# Changing an antibody Fv against a RelE/ParE family toxin

The target was a type II toxin-antitoxin system RelE/ParE family toxin from Haliscomenobacter sp.

Target sequence: MVNMFKVIFGKKARQDLQEISSYHRKTASPQVAKKVLKGIVDSAKKLQTFPHRKPILPGTEDRSSPVRYTKKWSFKILFSIFEDKKQVEILRIKHDKELPEKTIESVK

Starting Fv, numbered sequentially along each chain: VH: EVQLVESGGGLVQPGGSLRLSCAASGFISDDDDMSWVRQAPGKGLEWVSVIEVSVITYYADSVKGRFTISRHNSKNTLYLQMNSLRAEDTAVYYCARDRDGRSVWGQGTTVTVSS VL: DIVMTQSPSFLSASVGDRVTITCRASQGVSSNYLAWYQQKPGKAPKLLIYAASSLDSGVPSRFSGSGSGTEFTLTISSLQPEDFATYYCQQNYINGKWTFGQGTKLEIK

Backbone model:
């Protein structure tokens, strides 16, 4: 039986998505913004299966719930796995060009 | 074809709470936008809230902090939790599904906030 | 926030007339997310036009929409008795929020 996790978007991740949407609506179009959001959300929902196969974010390895990431386009989708709840929580959605130390601090 | 049916309206005192439901029949995608729009007696249409891609929520300033939109995709149902109700919230409440600027609407449910 | 302003607010016309209703946005909006709705008393709004100029399924060809940027129009080429209603323009281009015009009430005679 495939182990299925419930994917949940945390408060900060939902705020990140709102900012991404606003940016693309203003700089391109609502149609582009919708495609970007759908791609990110669909990629995050795939974490319902085999989330442990995704790499651990360097600098978080010693946490009780290490932060992992997956990528979609220029975005990193940062998440943690909570085995006791069968839950994946999306913590942040950050742009690739952000400095690594700022990314680690964003998931504090 | 999608059909939307709202329920949960009624008479409530100021400061009270109600939860509206919108049941969808037919296919609704997780990435469809779902909205609540209201119309006070004799007035125009006023947008209340939207949930986009089942994740992102926006609210009109007049309801922010009091109303919460949510969605249960496996039940094909949209919700509006309305707290701290005021007389000016009296309206017919419609739910709508938007897909690429093309919307389908329910017939509405009436909320009356009165002493 | 974006403001959608309709002109006129009230319109009296006869069956067979050509009718034009204008919607102005306080800032530019994408035609792809500009819609027109018809509403009759006691009924839910019904979509007429989406993407500024595309007719929704089952909408008579006497209805047409045009415009871009900040100015959009709805035209009824030959008014029918069933067309007496209130008409709304709507956008959801900026920040995901929906904005409706104040409405145009179209009355017989």

All structures and binding outcomes described here were predicted by computation rather than measured.

## Heavy-chain T57N and light-chain N95Y

Pairing heavy-chain T57N with light-chain N95Y gave a large predicted loss against the starting design, which remained the baseline. T57, in CDR-H2, had made a backbone hydrogen bond to target Q18, while N95, in CDR-L3, had only grazed target R25. The variant could not be placed reliably on the toxin, leaving no new contacts to explain the loss.

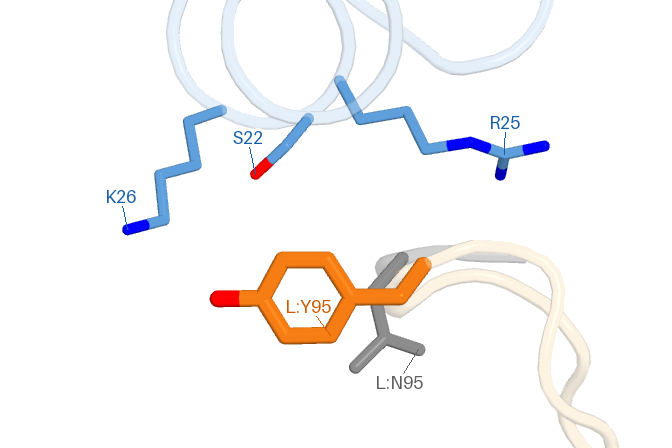
Light-chain N95Y is shown near target S22, R25 and K26, with the old side chain gray, the new one orange and target residues blue. Throughout, dashed lines are the polar contacts of just the one model drawn; the text goes by what most predictions agree on, which may be fewer bonds.

## Heavy-chain D30V and Y58F

Heavy-chain D30V with Y58F was disfavored by the calculation. D30, in CDR-H1, had formed a salt bridge with target K45, and Y58, in CDR-H2, had rested against target Q18. The changes removed a charge and a hydroxyl, but without a dependable model of the complex, the cost of each was unclear.

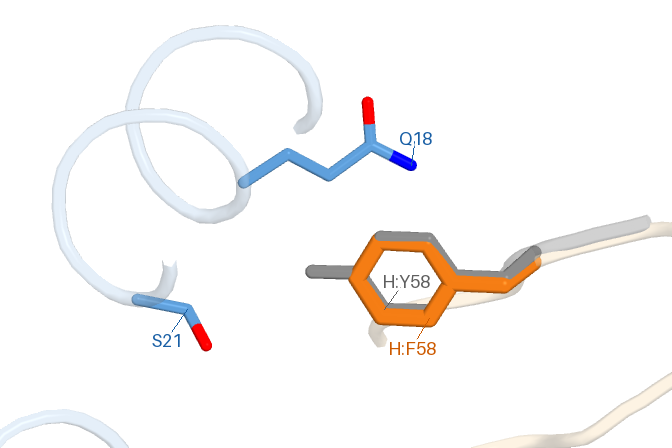
Heavy-chain Y58F is shown beside target Q18 and S21.

## Light-chain N92D and Y93F

Predicted affinity rose with light-chain N92D and Y93F, and this CDR-L3 variant became the baseline. N92 had made a backbone hydrogen bond to target R25, whereas D92 formed a salt bridge with it. F93 kept the tyrosine's backbone hydrogen bond to R25 but lost its packing against target P30. Heavy-chain I56 also gained contact with target R14. Placing a carboxylate beside the positive arginine plausibly helped, although neither change was tested alone.

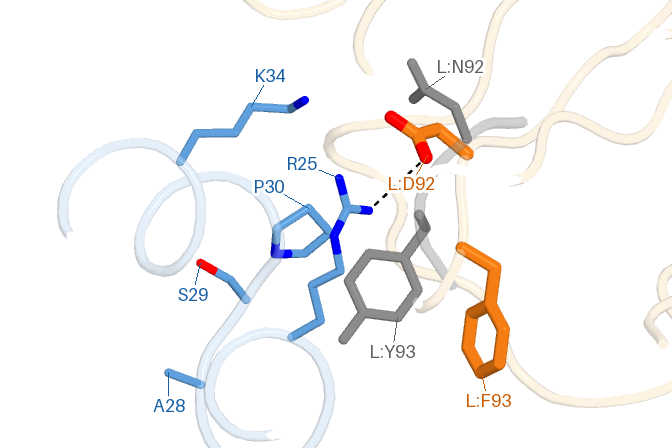
Light-chain N92D and Y93F are shown with target R25, A28, S29, P30 and K34.

## Heavy-chain D30N and V55I, light-chain G96Y

The combination of heavy-chain D30N and V55I with light-chain G96Y was computed to be strongly unfavorable. Asparagine removed the charge that had paired with target K45. Isoleucine enlarged a CDR-H2 side chain nestled against target F9, R14 and V41, and tyrosine replaced a flexible CDR-L3 glycine at the edge of target R25. Crowding was possible, but no trustworthy complex emerged to show it.

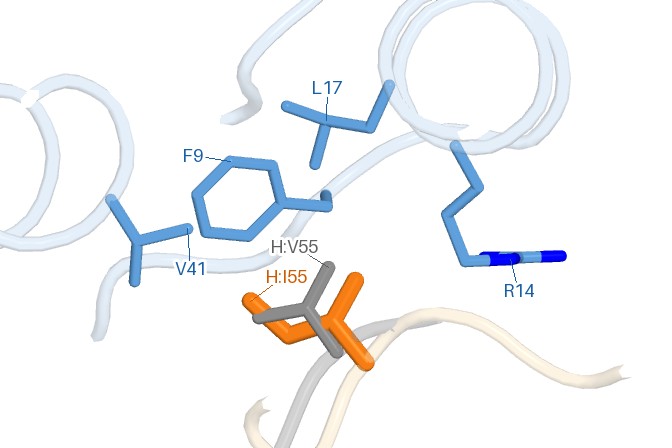
Heavy-chain V55I is shown among target F9, R14, L17 and V41.

## Heavy-chain R102K and light-chain S30N

With heavy-chain R102K and light-chain S30N, predicted affinity fell sharply. R102, in CDR-H3, had made no lasting contact with the toxin, and S30, in CDR-L1, had lain against target P30. The model found no convincing binding position, and the old contacts did not explain why such mild changes cost so much.

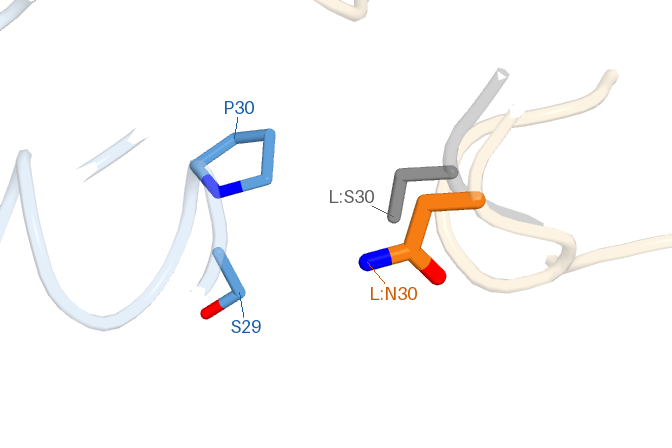
Light-chain S30N is shown next to target S29 and P30.

## Heavy-chain V55L and light-chain D92Q

The variant carrying heavy-chain V55L and light-chain D92Q was much less likely to bind, by the model. Neutral glutamine could not preserve the salt bridge from D92 to target R25, and the longer leucine may have fitted poorly where valine had met target F9, R14 and V41. Both explanations remained inferences, since the variant's placement was uncertain.

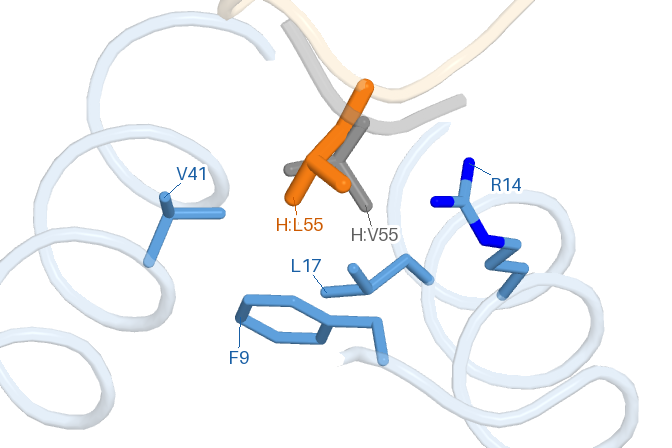
Heavy-chain V55L is shown with target F9, R14, L17 and V41.

## Light-chain S30N, N32Y and W98I

Light-chain S30N, N32Y and W98I together brought a predicted gain and were carried forward. In CDR-L1, N30 lay against target P30 as serine had, and Y32 packed against target Q31, which asparagine had scarcely reached. Position 98, in CDR-L3, had no stable target contact before or after. Nearby, light-chain Y33 lost its contact with Q31, while light-chain I94 gained a backbone hydrogen bond to target S22 and packing against target R25.

The broad tyrosine ring may have covered the toxin better, though the gain belonged to all three changes as a set. S30N had now appeared in both a loss and a gain, showing how little a combined result says about one change.

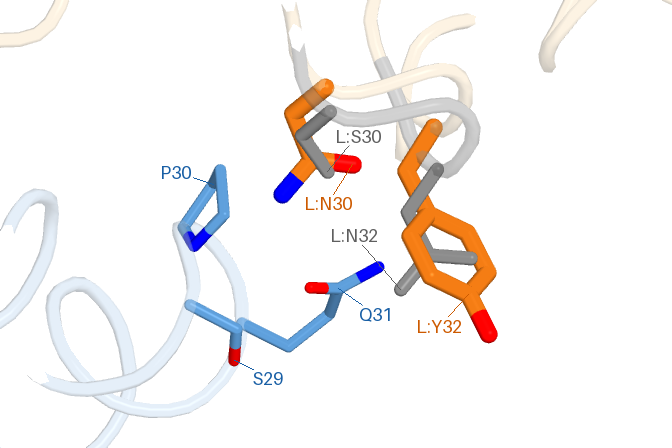
Light-chain S30N and N32Y are shown alongside target S29, P30 and Q31.

## Heavy-chain V55P and Y58V

The calculation strongly disfavored heavy-chain V55P with Y58V. In the baseline, V55 had contacted target F9, R14, L17 and V41, and Y58 had leaned on target Q18. Proline may have distorted CDR-H2, and valine may have been too short to replace the ring, but there was no reliable structure to check.

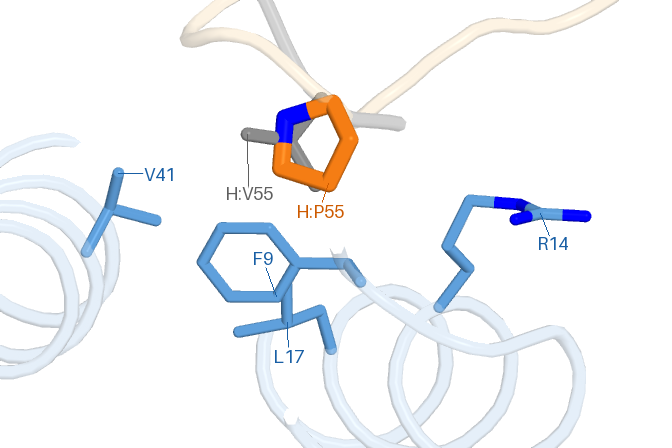
Heavy-chain V55P is shown near target F9, R14, L17 and V41.

## Heavy-chain D30G and D31G, light-chain Y32H

A large predicted loss followed heavy-chain D30G and D31G with light-chain Y32H. D30 and D31 had formed salt bridges with target K45 and K38, respectively. D31 had also made a backbone hydrogen bond to target K34, though it sat near the like-charged target D42. Y32 had packed against target Q31. No clear binding arrangement was found, perhaps because the glycines removed both charges and loosened CDR-H1; the smaller histidine ring could also have contributed.

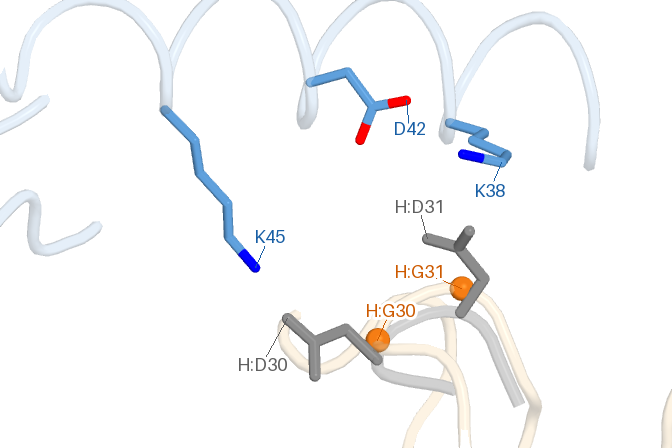
Heavy-chain D30G and D31G are shown with target K38, D42 and K45.

## Heavy-chain V53I and light-chain I94D

Heavy-chain V53I with light-chain I94D was computed to be favorable and became the baseline. V53, in CDR-H2, had packed against the helical target residues K34, L37 and V41. Isoleucine kept these and reached K38 as well, suggesting that its extra carbon filled available space. D94 gave up the contacts I94 had made with target S22, R25 and K26.

Elsewhere, heavy-chain E52 gained a hydrogen bond to target S21 and packing against L37, and heavy-chain D100 met target Q31. The salt bridge from heavy-chain D30 to target K45 disappeared, as did the packing of heavy-chain I56 against L37 and light-chain N30 against target P30. The gain thus probably reflected a trade across the interface.

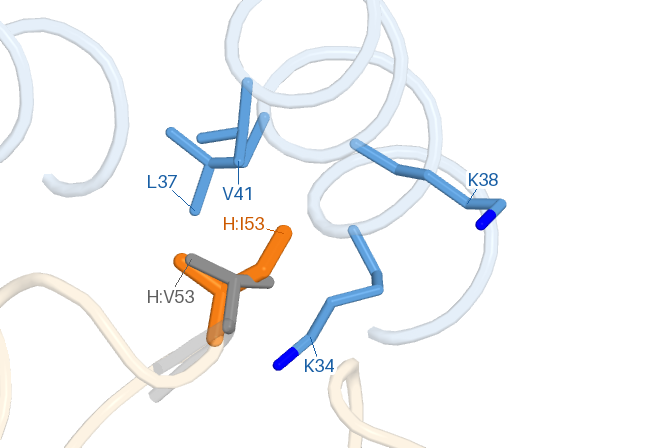
Heavy-chain V53I is shown beside target K34, L37, K38 and V41.

## Heavy-chain T57D and G101F

Predicted affinity fell with heavy-chain T57D and G101F. D57 kept the backbone hydrogen bond to target Q18 and added a salt bridge with target R14. F101, in CDR-H3, packed against target P30, which glycine had only brushed. Heavy-chain I56 regained target L37, but heavy-chain E52 lost target S21 and L37, and heavy-chain I53 lost target K34. Attractive local contacts apparently failed to repay those lost elsewhere.

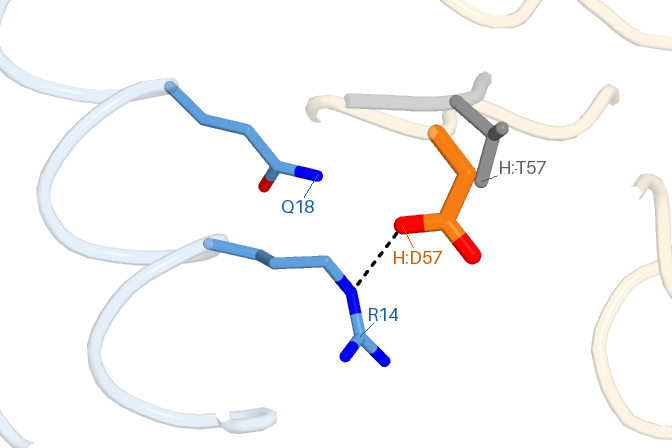
Heavy-chain T57D is shown with target R14 and Q18.

## Heavy-chain I53F and R102K, light-chain F93Y

Heavy-chain I53F and R102K with light-chain F93Y made binding far less likely, by the model. F53 touched the same target residues as isoleucine, and K102, like arginine, had no persistent contact. Y93 only skimmed target R25 and K26, where F93 had packed. Heavy-chain D30 regained target K45, but heavy-chain D31 lost its backbone hydrogen bond to target K34, and heavy-chain E52 lost target S21 and L37. These scattered losses could not be assigned to one change.

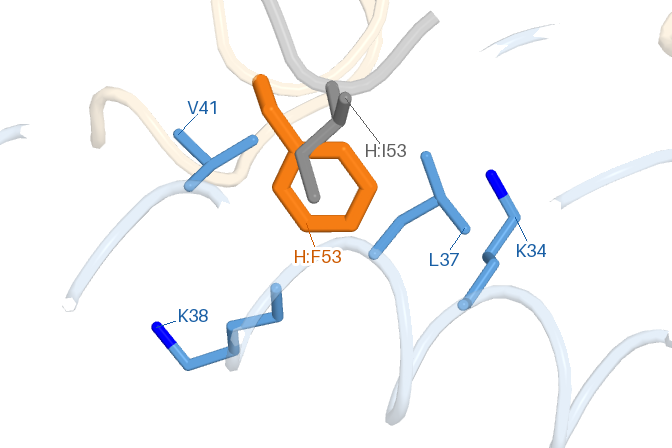
Heavy-chain I53F is shown against target K34, L37, K38 and V41.

## Heavy-chain I53Y and D100S

Combining heavy-chain I53Y and D100S produced a large predicted loss. Y53 retained target L37 and K38 but lost K34 and V41. In CDR-H3, S100 merely grazed K34, whereas aspartate had packed against target Q31. Heavy-chain D30 again recovered its salt bridge, while heavy-chain D31 and E52 lost the same contacts as in the previous variant. The bulky, polar-tipped tyrosine may have suited this patch poorly, although the serine could equally have mattered.

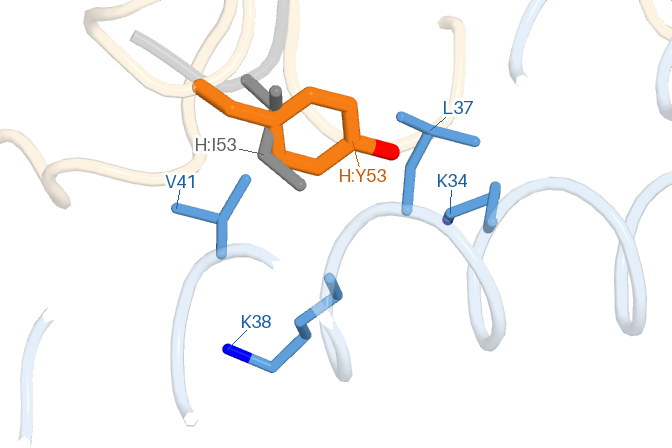
Heavy-chain I53Y is shown near target K34, L37, K38 and V41.

## Heavy-chain I53F and light-chain N95I

Predicted affinity was essentially unchanged by heavy-chain I53F with light-chain N95I, so the baseline stayed. F53 kept target K34, L37 and K38 but not V41, while I95 packed against target R25, which asparagine had hardly touched.

Within the heavy chain, D33 switched its salt bridge from target K34 to R25, D100 paired with K34, and I56 regained target L37. D31 lost its backbone hydrogen bond to K34, and V55 lost target V41. These exchanges seemed to cancel, suggesting that phenylalanine at position 53 was tolerable in some combinations.

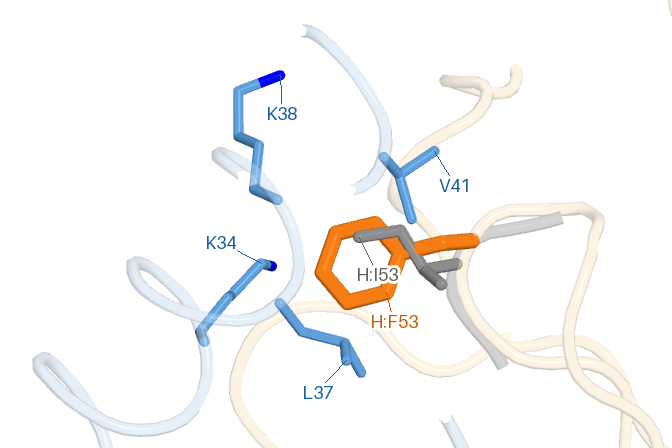
Heavy-chain I53F is shown with target K34, L37, K38 and V41.

## Heavy-chain D33Y and D100S

Heavy-chain D33Y with D100S was heavily disfavored by the calculation. In CDR-H1, Y33 exchanged a salt bridge with target K34 for a glancing contact with target R25, and S100 retained little contact with target Q31. Heavy-chain D31 now packed against K34 but lost its hydrogen bond there and its salt bridge with target K38. Heavy-chain I53 also lost K34. Removing two acidic side chains probably weakened the match to this lysine-rich helix.

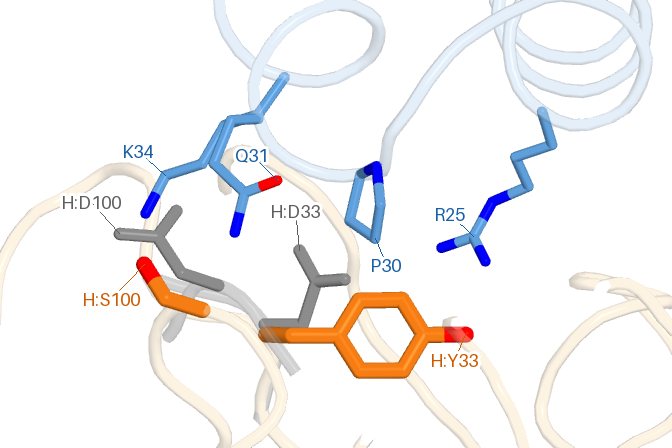
Heavy-chain D33Y and D100S are shown among target R25, P30, Q31 and K34.

## Heavy-chain D33A and light-chain D92E

Predicted affinity dropped steeply with heavy-chain D33A and light-chain D92E. Alanine lost the salt bridge to target K34. E92 kept aspartate's salt bridge to target R25 but not the backbone hydrogen bond present in the baseline.

The Fv shifted on the toxin, and heavy-chain E52 lost target S21 and L37 while heavy-chain I53 lost K34. New contacts from heavy-chain D31 and I56 and light-chain Y32 did not compensate. The missing charge, the longer glutamate or both may have driven the shift.

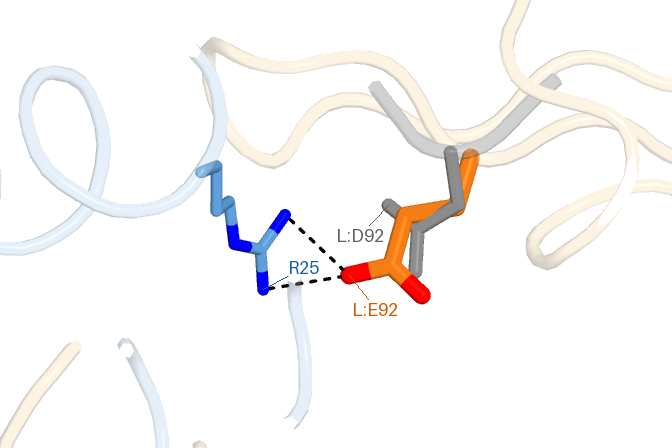
Light-chain D92E is shown beside target R25.

## The final design

The best design was the baseline established by heavy-chain V53I and light-chain I94D, which also carried light-chain S30N, N32Y, N92D, Y93F and W98I. It showed a large predicted gain over the start, and its interface was modelled with confidence.

Final Fv: VH: EVQLVESGGGLVQPGGSLRLSCAASGFISDDDDMSWVRQAPGKGLEWVSVIEISVITYYADSVKGRFTISRHNSKNTLYLQMNSLRAEDTAVYYCARDRDGRSVWGQGTTVTVSS VL: DIVMTQSPSFLSASVGDRVTITCRASQGVNSYYLAWYQQKPGKAPKLLIYAASSLDSGVPSRFSGSGSGTEFTLTISSLQPEDFATYYCQQDFDNGKITFGQGTKLEIK

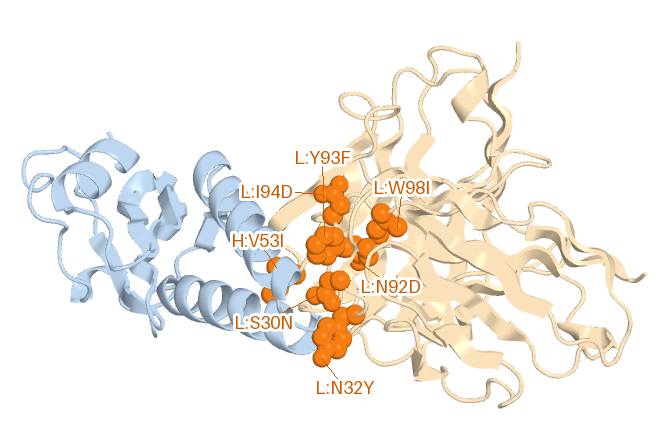
The whole final complex is shown with the target pale blue, the binder pale orange and side chains that differ from the start as orange spheres.

## What the predictions favored against this target

The predictions favored acidic side chains facing the toxin's basic helical residues: heavy-chain D31 with target K38, heavy-chain D33 with target K34, and heavy-chain E52 and light-chain D92 with target R25. The salt bridge to target K45 appeared dispensable, although every variant replacing heavy-chain D30 was disfavored.

Along the target's F9, L17, L37 and V41 surface, they favored branched aliphatic residues at heavy-chain I53, V55 and I56, with neighboring T57 and Y58 holding target Q18. Light-chain N30 supplied hydrogen bonds, and the light-chain aromatics Y32, Y33 and F93 supplied packing, along the target stretch from R25 to P30.

The calculations argued against removing the charges at heavy-chain 31 and 33, replacing heavy-chain V55, T57 or Y58, or lengthening light-chain D92. Variants with aromatic rings at heavy-chain 53 brought no gain. Each caution came from combined changes, and new contacts were best judged alongside those they displaced.